Designing a minibinder against a Ralstonia DUF159 protein

The target was a DUF159 family protein from Ralstonia, possibly one domain of it. Its site combined an exposed strand edge, a largely hydrophobic surface beside it and a rim bearing several arginines. All structures and outcomes described here were computed, and none was measured.

Target sequence: MSGDTGVNPVPVDAIYEPCYESGRNVRHKIWIKGQTEFGIAGIWHTWTSPEGGPPRYAFAMLTLNADDHAIFKRMHKPTNPDGSPKEKRGVVMLARDKWDAWLSCRDPEVARIFLSLYPAELMDAEPAPANPKSGQPRTPPPASGDLF

Starting binder, 72 residues: QKFIFYKDPDKTGFRIKFKKSSKYSLEELLKILKLASEEFSKIYKPDELFMSIDVDTGDVYTYLFDDFLKFQ

Folding the sequences together gives this model.
């Protein structure tokens, strides 16, 4: 294997997701109670192609099924276009005091503890109309608008 | 561990499935990221790839696929 890998938190003020509970898309702000900043857990990889050329970079957010998560399950549409129930997805969130442990994690058992959804009872969500222009949230949304 | 690369007809993006269907360790997730990066690089040559990975299934989604379809 050539290249490097690692983990990082993506620092954010909040996560923004569509919510259709009202019958139309109302964007919601999601955050950790009492925190003005938290992290989205990610993994990254850099490498140079065997043929040469500029370095390449890949980043992935880590996600889980959130059908039973009281906040994430509310987001996105309840059904797929064919009427079937839509699987709900959540991202791995890291409270600020867990960033150093995440960045230095070497034990697979400890790493697995981080790979879970943040407890919904410690989170908040509220309607938050979209920003009108170029000022993106600190974490850009997926291109499709779905977190999965 | 083998990748099964296919286009998901009901969603935007490509999926890469491992034959292992159990939860994945961080080391396995890093390996999935490396292999997915290599496979997507063969199709496109972007400077940067943005993805998400399901920690339970290993499924990988890429955000660039929707943009690619719009320009074909």
């Amino acid at each position: 294997m050539s290249g490097d890998t690692g983990v990082n938190p993506v620092p954010v003020d909040a996560i923004y997701e569509p919510c259709y509970e009202s019958g139309r898309n109302v964007r919601h702000k999601i955050w950790i109670k009492g925190q003005t900043e938290f992290g989205i857990a990610g993994i990254w990889h850099t490498w140079t192609s065997p043929e040469g050329g500029p370095p390449r970079y890949a980043f992935a957010m880590l996600t889980l099924n959130a059908d039973d998560h009281a906040i994430f399950k509310r987001m996105h549409k309840p059904t797929n276009p064919d009427g079937s129930p839509k699987e709900k997805r959540g991202v791995v969130m890291l409270a600020r005091d867990k960033w150093d442990a995440w960045l230095s994690c070497r034990d697979p058992e400890v790493a697995r503890i981080f790979l879970s959804l943040y407890p919904a009872e410690l989170m908040d969500a509220e309607p938050a109309p979209a920003n009108p222009k170029s000022g993106q949230p600190r974490t850009p949304p997926p291109a499709s608008g779905d977190l999965f | 561990q083998k990748f099964i690369f296919y286009k998901d007809p009901d969603k935007t993006g490509f999926r890469i499935k491992f034959k292992k269907s159990s939860k994945y360790s961080l080391e396995e997730l890093l390996k999935i990221l490396k292999l997915a990066s290599e496979e997507f690089s063969k199709i496109y040559k972007p400077d940067e790839l943005f993805m998400s990975i399901d920690v339970d299934t290993g499924d990988v989604y890429t955000y660039l696929f929707d943009d690619f379809l719009k320009f074909q």

The binder's third strand paired with the target strand running from Tyr57 to Thr63, while its first helix lay across target Val7, Ile43, His45 and Trp47. Each variant was made from the best design so far and compared with it.

The first replacement, L26I, altered a helix leucine that rested on target Val7 and Ala111. The model suggested that it left affinity about where it was. Isoleucine touched target Trp102, Ala111 and Leu115, apparently exchanging one set of hydrophobic contacts for a comparable one.

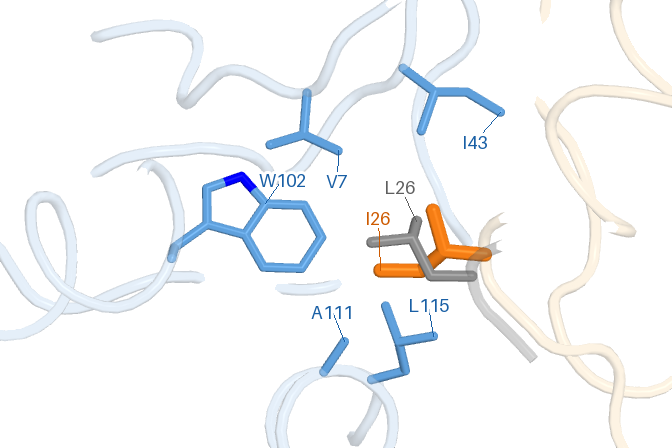
L26I with target Val7, Trp102, Ala111 and Leu115, showing the old side chain in gray, the new in orange and target residues in blue. Throughout, dashed lines are the polar contacts of just the one model drawn; the discussion ignores those that don't recur across predictions.

T12H/L30F changed a loop threonine with no steady target contact and a helix leucine lying against target Ile43. This variant was expected to bind on par with the starting design. His12 stayed free, while Phe30 added target Thr5, Gly6 and Val7. The binder shifted and lost contacts elsewhere, perhaps offsetting the ring's wider reach.

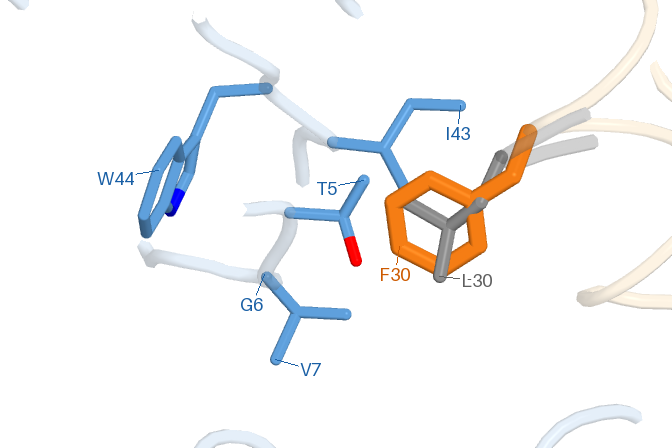
L30F with target Thr5, Gly6, Val7 and Ile43.

L29Q/L30A replaced that same leucine and its neighbor, which grazed target Ile43, Leu62 and Leu115. In the computational screen, the pair was predicted to weaken binding greatly. No reliable pose emerged. Making one side chain polar and shortening the other probably eroded the helix's hydrophobic face.

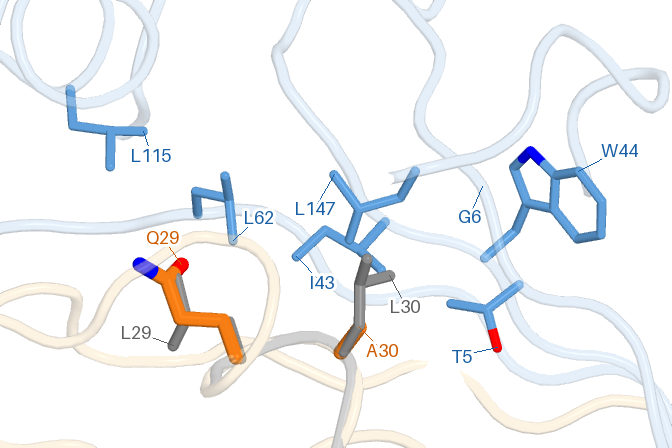
L29Q/L30A with target Ile43, Leu62 and Leu115.

I53F enlarged a strand residue that touched target Ala60 and made backbone hydrogen bonds to Met61 and Thr63. Under this replacement, predicted binding was worse. The strands stayed paired, but the ring lay on target Ile43 and Leu62 instead, and the binder moved. The space over Ala60 seemed better suited to isoleucine.

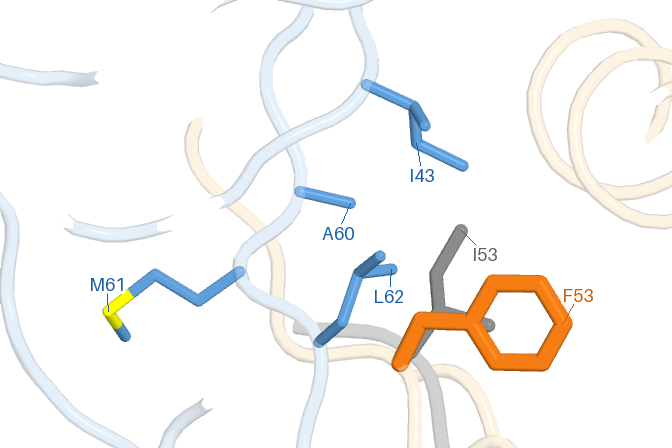
I53F with target Ile43, Ala60, Met61 and Leu62.

L26S/L29F/S52L altered two helix leucines, one on target Val7 and Ala111 and one near Leu62, plus a strand serine touching target Phe148. The computed verdict was a large loss. The complex could not be modelled with confidence. Disruption of the helix's hydrophobic face was plausible, but no single replacement could be blamed.

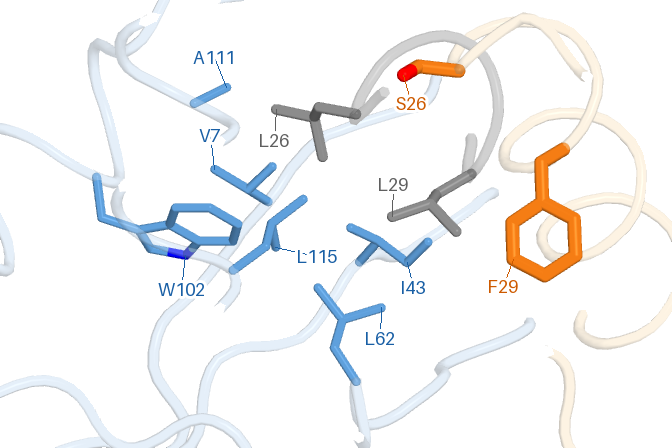
L26S and L29F laid onto the earlier pose, with target Val7, Leu62 and Ala111.

In L33A/K34S/D47E, the original leucine touched target Ile43, Trp44 and His45, the lysine touched Thr5 and His45, and the aspartate paired its backbone with Tyr57. The model put affinity roughly where it had been. Ala33 kept only target Ile43, Ser34 kept His45, and Glu47 lost the pairing. New contacts from binder Leu30 and Glu38 may have compensated.

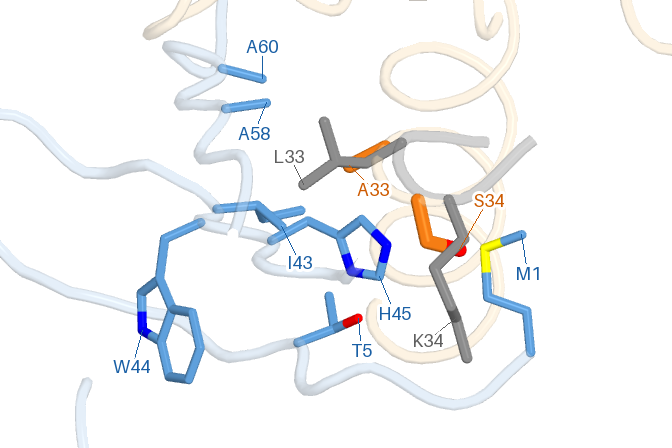
L33A and K34S with target Thr5, Ile43, Trp44 and His45.

L26F/L49R changed the leucine on target Val7 and Ala111, along with a strand leucine that covered target Ala58 and paired with Tyr57 and Phe59. Binding was expected to match that of the starting design. Phe26 added target Ile43, whereas Arg49 held no steady contact and the pose shifted. A gain along the helix may have balanced the looser strand.

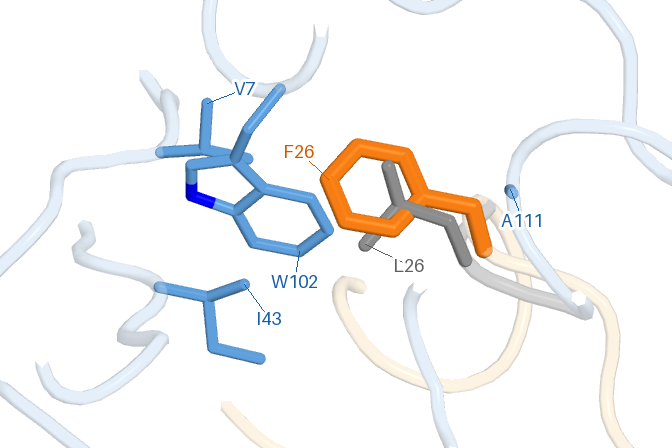
L26F with target Val7, Ile43 and Ala111.

F5I/K11E/L69P replaced three binder residues, none in steady contact with the target. The screen predicted stronger binding, and this became the best design so far. Ile5 and Glu11 remained free, but Pro69 settled on target Met61 in a shifted pose. Proline restricts the backbone and may have steadied the binder's tail, although its contribution was not isolated.

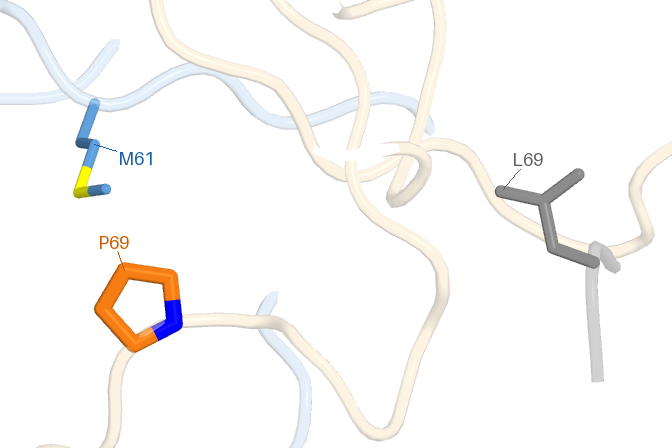
L69P with target Met61, the old binder laid onto the new pose.

L26Y/F50A altered the leucine on target Val7 and a strand phenylalanine that now rested on target Pro141. With these replacements, modelled binding was worse. Tyr26 touched target Val7 and Ile43, while Ala50 only brushed Phe59. Since a ring had been tolerated at position 26, the added hydroxyl or the loss of Phe50 seemed likelier causes than bulk.

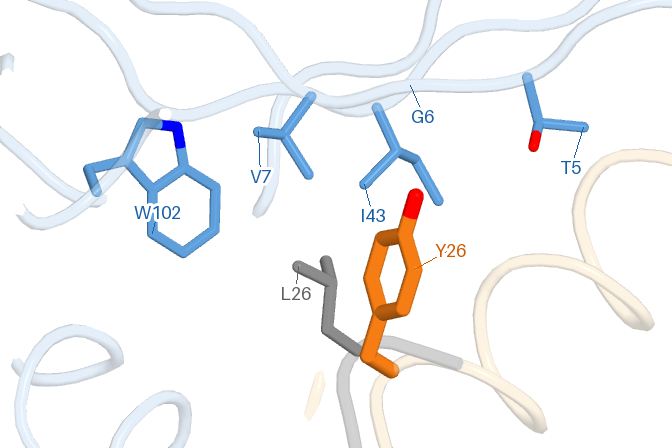
L26Y with target Val7, Ile43 and Trp102.

Y24A/Q72V changed a tyrosine whose backbone bonded to target Arg112, and the terminal glutamine, which paired with target Asp13 and Ala14 and lay against Tyr16. The prediction came out as a loss. Neither new residue held a steady contact, and as the pose shifted, binder Asp56 lost its salt bridge to Arg112. Loosening at either location could have been responsible.

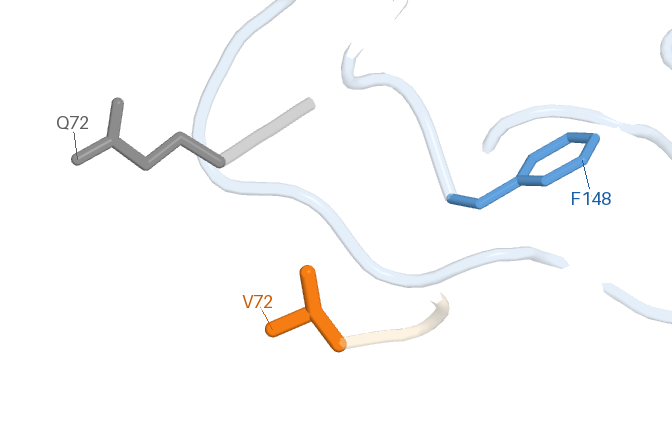
Q72V with target Phe148, the old binder laid onto the new pose.

L33F/L49V replaced the helix leucine over target Ile43, Trp44 and His45, and the strand leucine, which by now touched target Trp47 as well as Ala58. The model suggested lower affinity. Phe33 extended to target Ala58, Phe59 and Ala60, while Val49 kept its backbone pairing but lost Trp47. Crowding by the ring, the valine's shorter reach or both may have mattered.

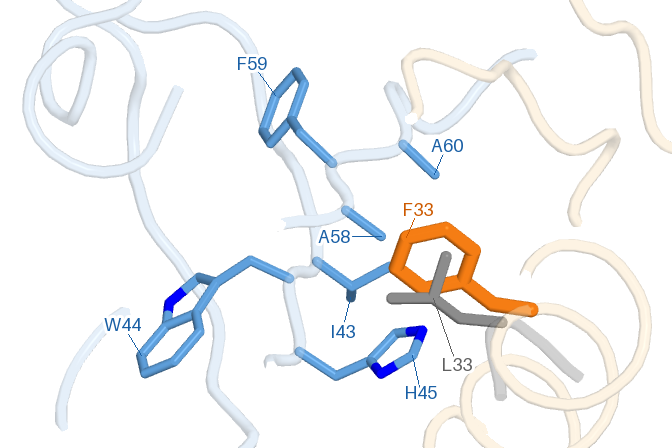
L33F with target Ile43, His45, Ala58, Phe59 and Ala60.

Y24K, on its own, changed the loop tyrosine whose backbone bonded to target Arg112. The variant was expected to bind more strongly and became the best design so far. Lys24 merely grazed target Leu115, while elsewhere binder Asp47 regained its pairing with target Tyr57 and other contacts came and went. The local contacts did not explain the gain.

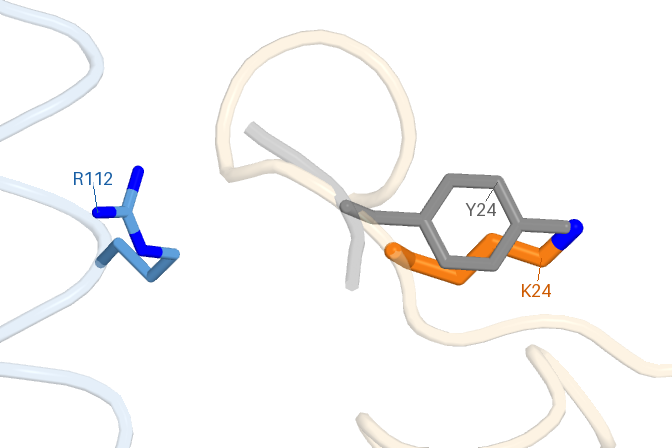
Y24K with target Arg112.

P46E/K70L replaced a proline whose backbone bonded to target Arg56 and a tail lysine that skimmed target Tyr16 and Arg138. The screen predicted stronger binding, so both replacements were carried forward. Glu46 kept the backbone bond, and Leu70 nestled against target Val10, Ile40, Phe59 and Met61. Covering this hydrophobic patch was the likeliest benefit, though neither replacement was tested alone. Binder Glu11 also formed a salt bridge with target Lys86.

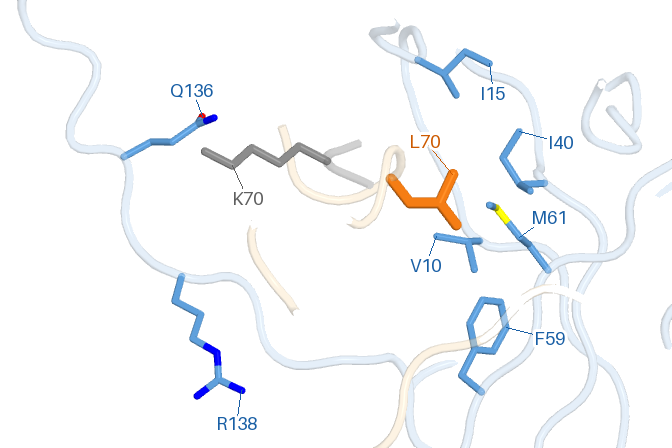
K70L with target Val10, Ile40, Phe59 and Met61.

K34R/L49A/Q72M altered the lysine on target Thr5 and His45, the strand leucine on Trp47 and Ala58, and the glutamine on Tyr16. Under this combination, predicted binding was far worse. Arg34 preserved the lysine's contacts, but Ala49 lost both packing and strand pairing, Met72 made only glancing contact, and the binder moved. The loosened strand was a plausible contributor.

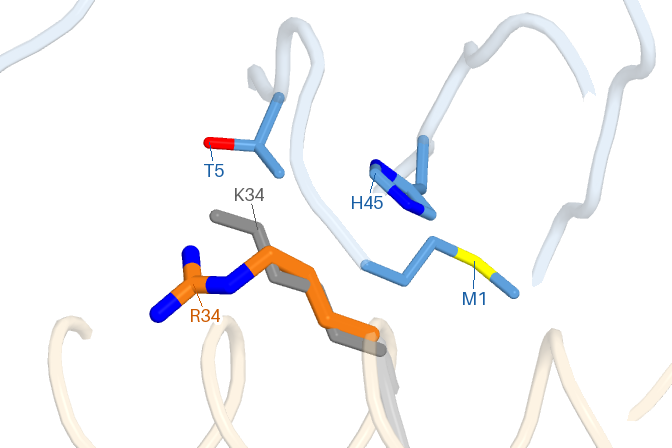
K34R with target Met1, Thr5 and His45.

L49N changed only that strand leucine, which lay on target Trp47 and Ala58 and paired with Tyr57 and Phe59. The computed verdict was a loss. Asparagine retained the pairing and Ala58 but, like valine, gave up Trp47. Hydrophobic contact with that ring therefore appeared useful. Arginine had been tolerated here, but alongside L26F and before Leu49 had reached Trp47.

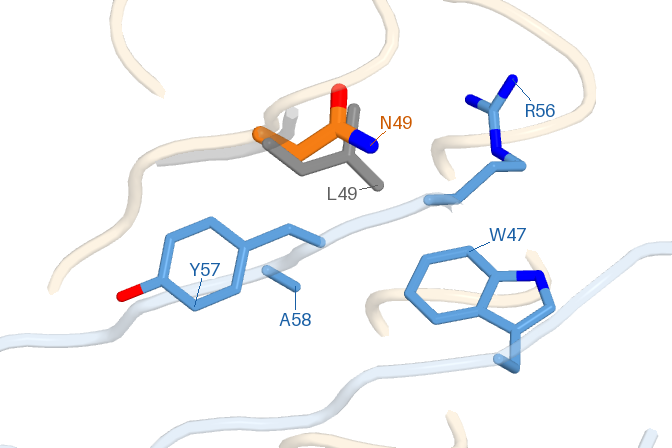
L49N with target Trp47, Tyr57 and Ala58.

S37L/S41W enlarged two helix serines, the first touching target Trp47 and the second hydrogen-bonded to target Arg56. The model indicated reduced affinity. Leu37 lay on target Arg56 and Ala58, and Trp41 also leaned on Arg56, which lost its hydrogen bonds to binder positions 41, 44 and 46. Bulk probably disturbed this polar network.

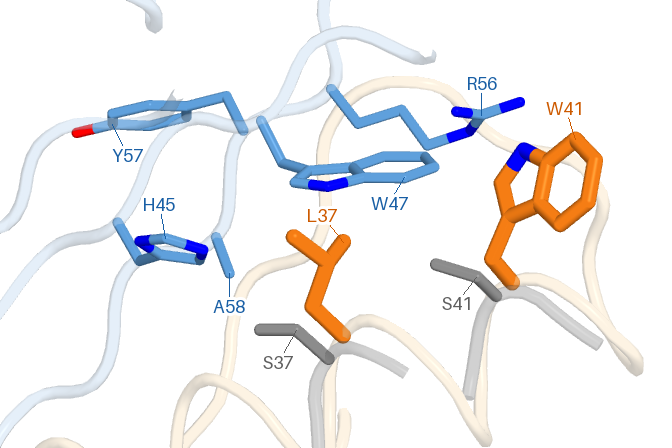
S37L/S41W with target Trp47, Arg56 and Ala58.

L29F/M51R/D56A replaced a leucine on target Leu62, a methionine that covered Ala60 and paired with Phe59 and Met61, and the aspartate bridging to target Arg112. Much weaker binding was expected of this variant. In a shifted pose, Phe29 left Leu62, Arg51 lost the pairing with Phe59, and Ala56 could form no salt bridge. Placing a charge on a hydrophobic surface was probably costly, but the effects could not be separated.

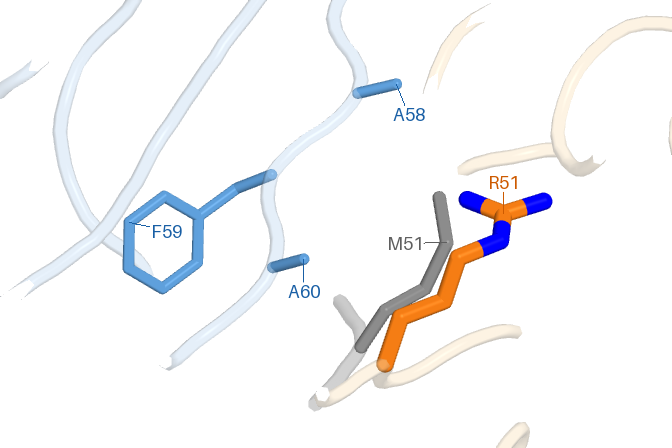
M51R with target Ala58, Phe59 and Ala60.

L33V shortened the helix leucine over target Ile43, Trp44 and His45. The screen predicted essentially unchanged binding. Valine touched target Ile43 and Ala60, and binder Leu30 gained target Thr5 and Gly6, as it had in the Ala33 variant. Neighboring residues seemed able to make up for a smaller side chain here.

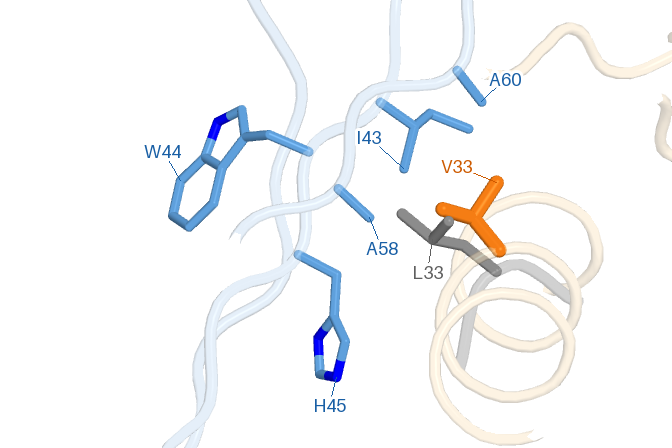
L33V with target Ile43, Trp44, His45 and Ala60.

D10E/E11D swapped two acidic loop residues, the aspartate touching target Pro81 and the glutamate bridging to target Lys86. Modelled binding was largely unaffected. Glu10 kept Pro81, while the shorter Asp11 lost the salt bridge, suggesting that this peripheral ion pair contributed little.

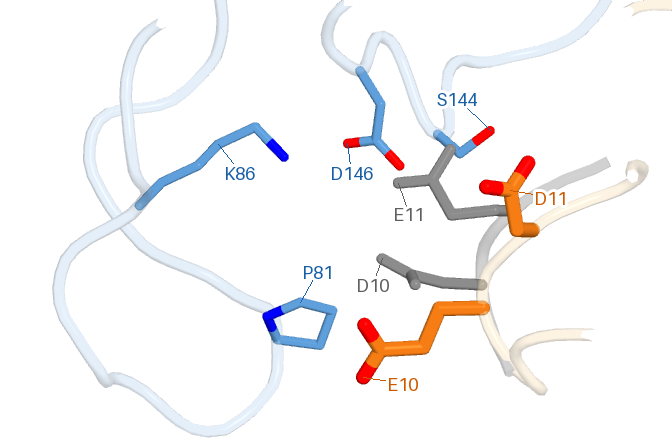
D10E/E11D with target Pro81 and Lys86.

The best design overall carried F5I/K11E/Y24K/P46E/L69P/K70L. It was predicted to bind far better than the starting design, and its interface was modelled with confidence.

Final binder: QKFIIYKDPDETGFRIKFKKSSKKSLEELLKILKLASEEFSKIYKEDELFMSIDVDTGDVYTYLFDDFPLFQ

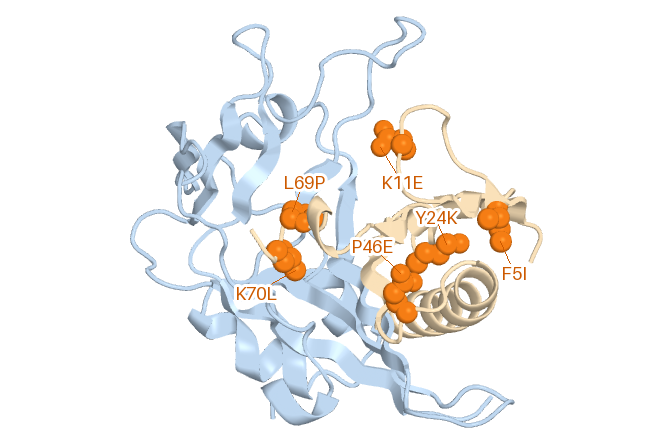
The final complex, with the target in pale blue, the binder in pale orange and side chains that differ from the start as orange spheres.

The predictions favored a binder that paired its third strand with target Tyr57 through Thr63 and flanked that pairing with well-fitted aliphatic side chains. Binder Leu49 reached target Trp47, while Met51 and Ile53 covered Ala60. Asparagine at 49 and phenylalanine at 53 were each unfavorable alone. In the tail, the favored designs placed Pro69 on target Met61 and Leu70 on the patch of Val10, Ile40, Phe59 and Met61.

Along the helix, the predictions favored hydrophobic residues at binder positions 26, 29 and 30, facing target Val7, Leu62 and Ile43. Positions 26 and 30 accepted phenylalanine and position 33 accepted smaller residues, but every variant that replaced Leu29 fared far worse, always in company with other changes. At the rim, they favored lysine over tyrosine at 24, small polar residues at 37 and 41 near target Trp47 and Arg56, and retained binder Asp54 and Asp56 opposite target Arg89 and Arg112. The changes to avoid, as predicted, were those that crowded the paired strand or Arg56, or thinned the hydrophobic packing beside the strand edge.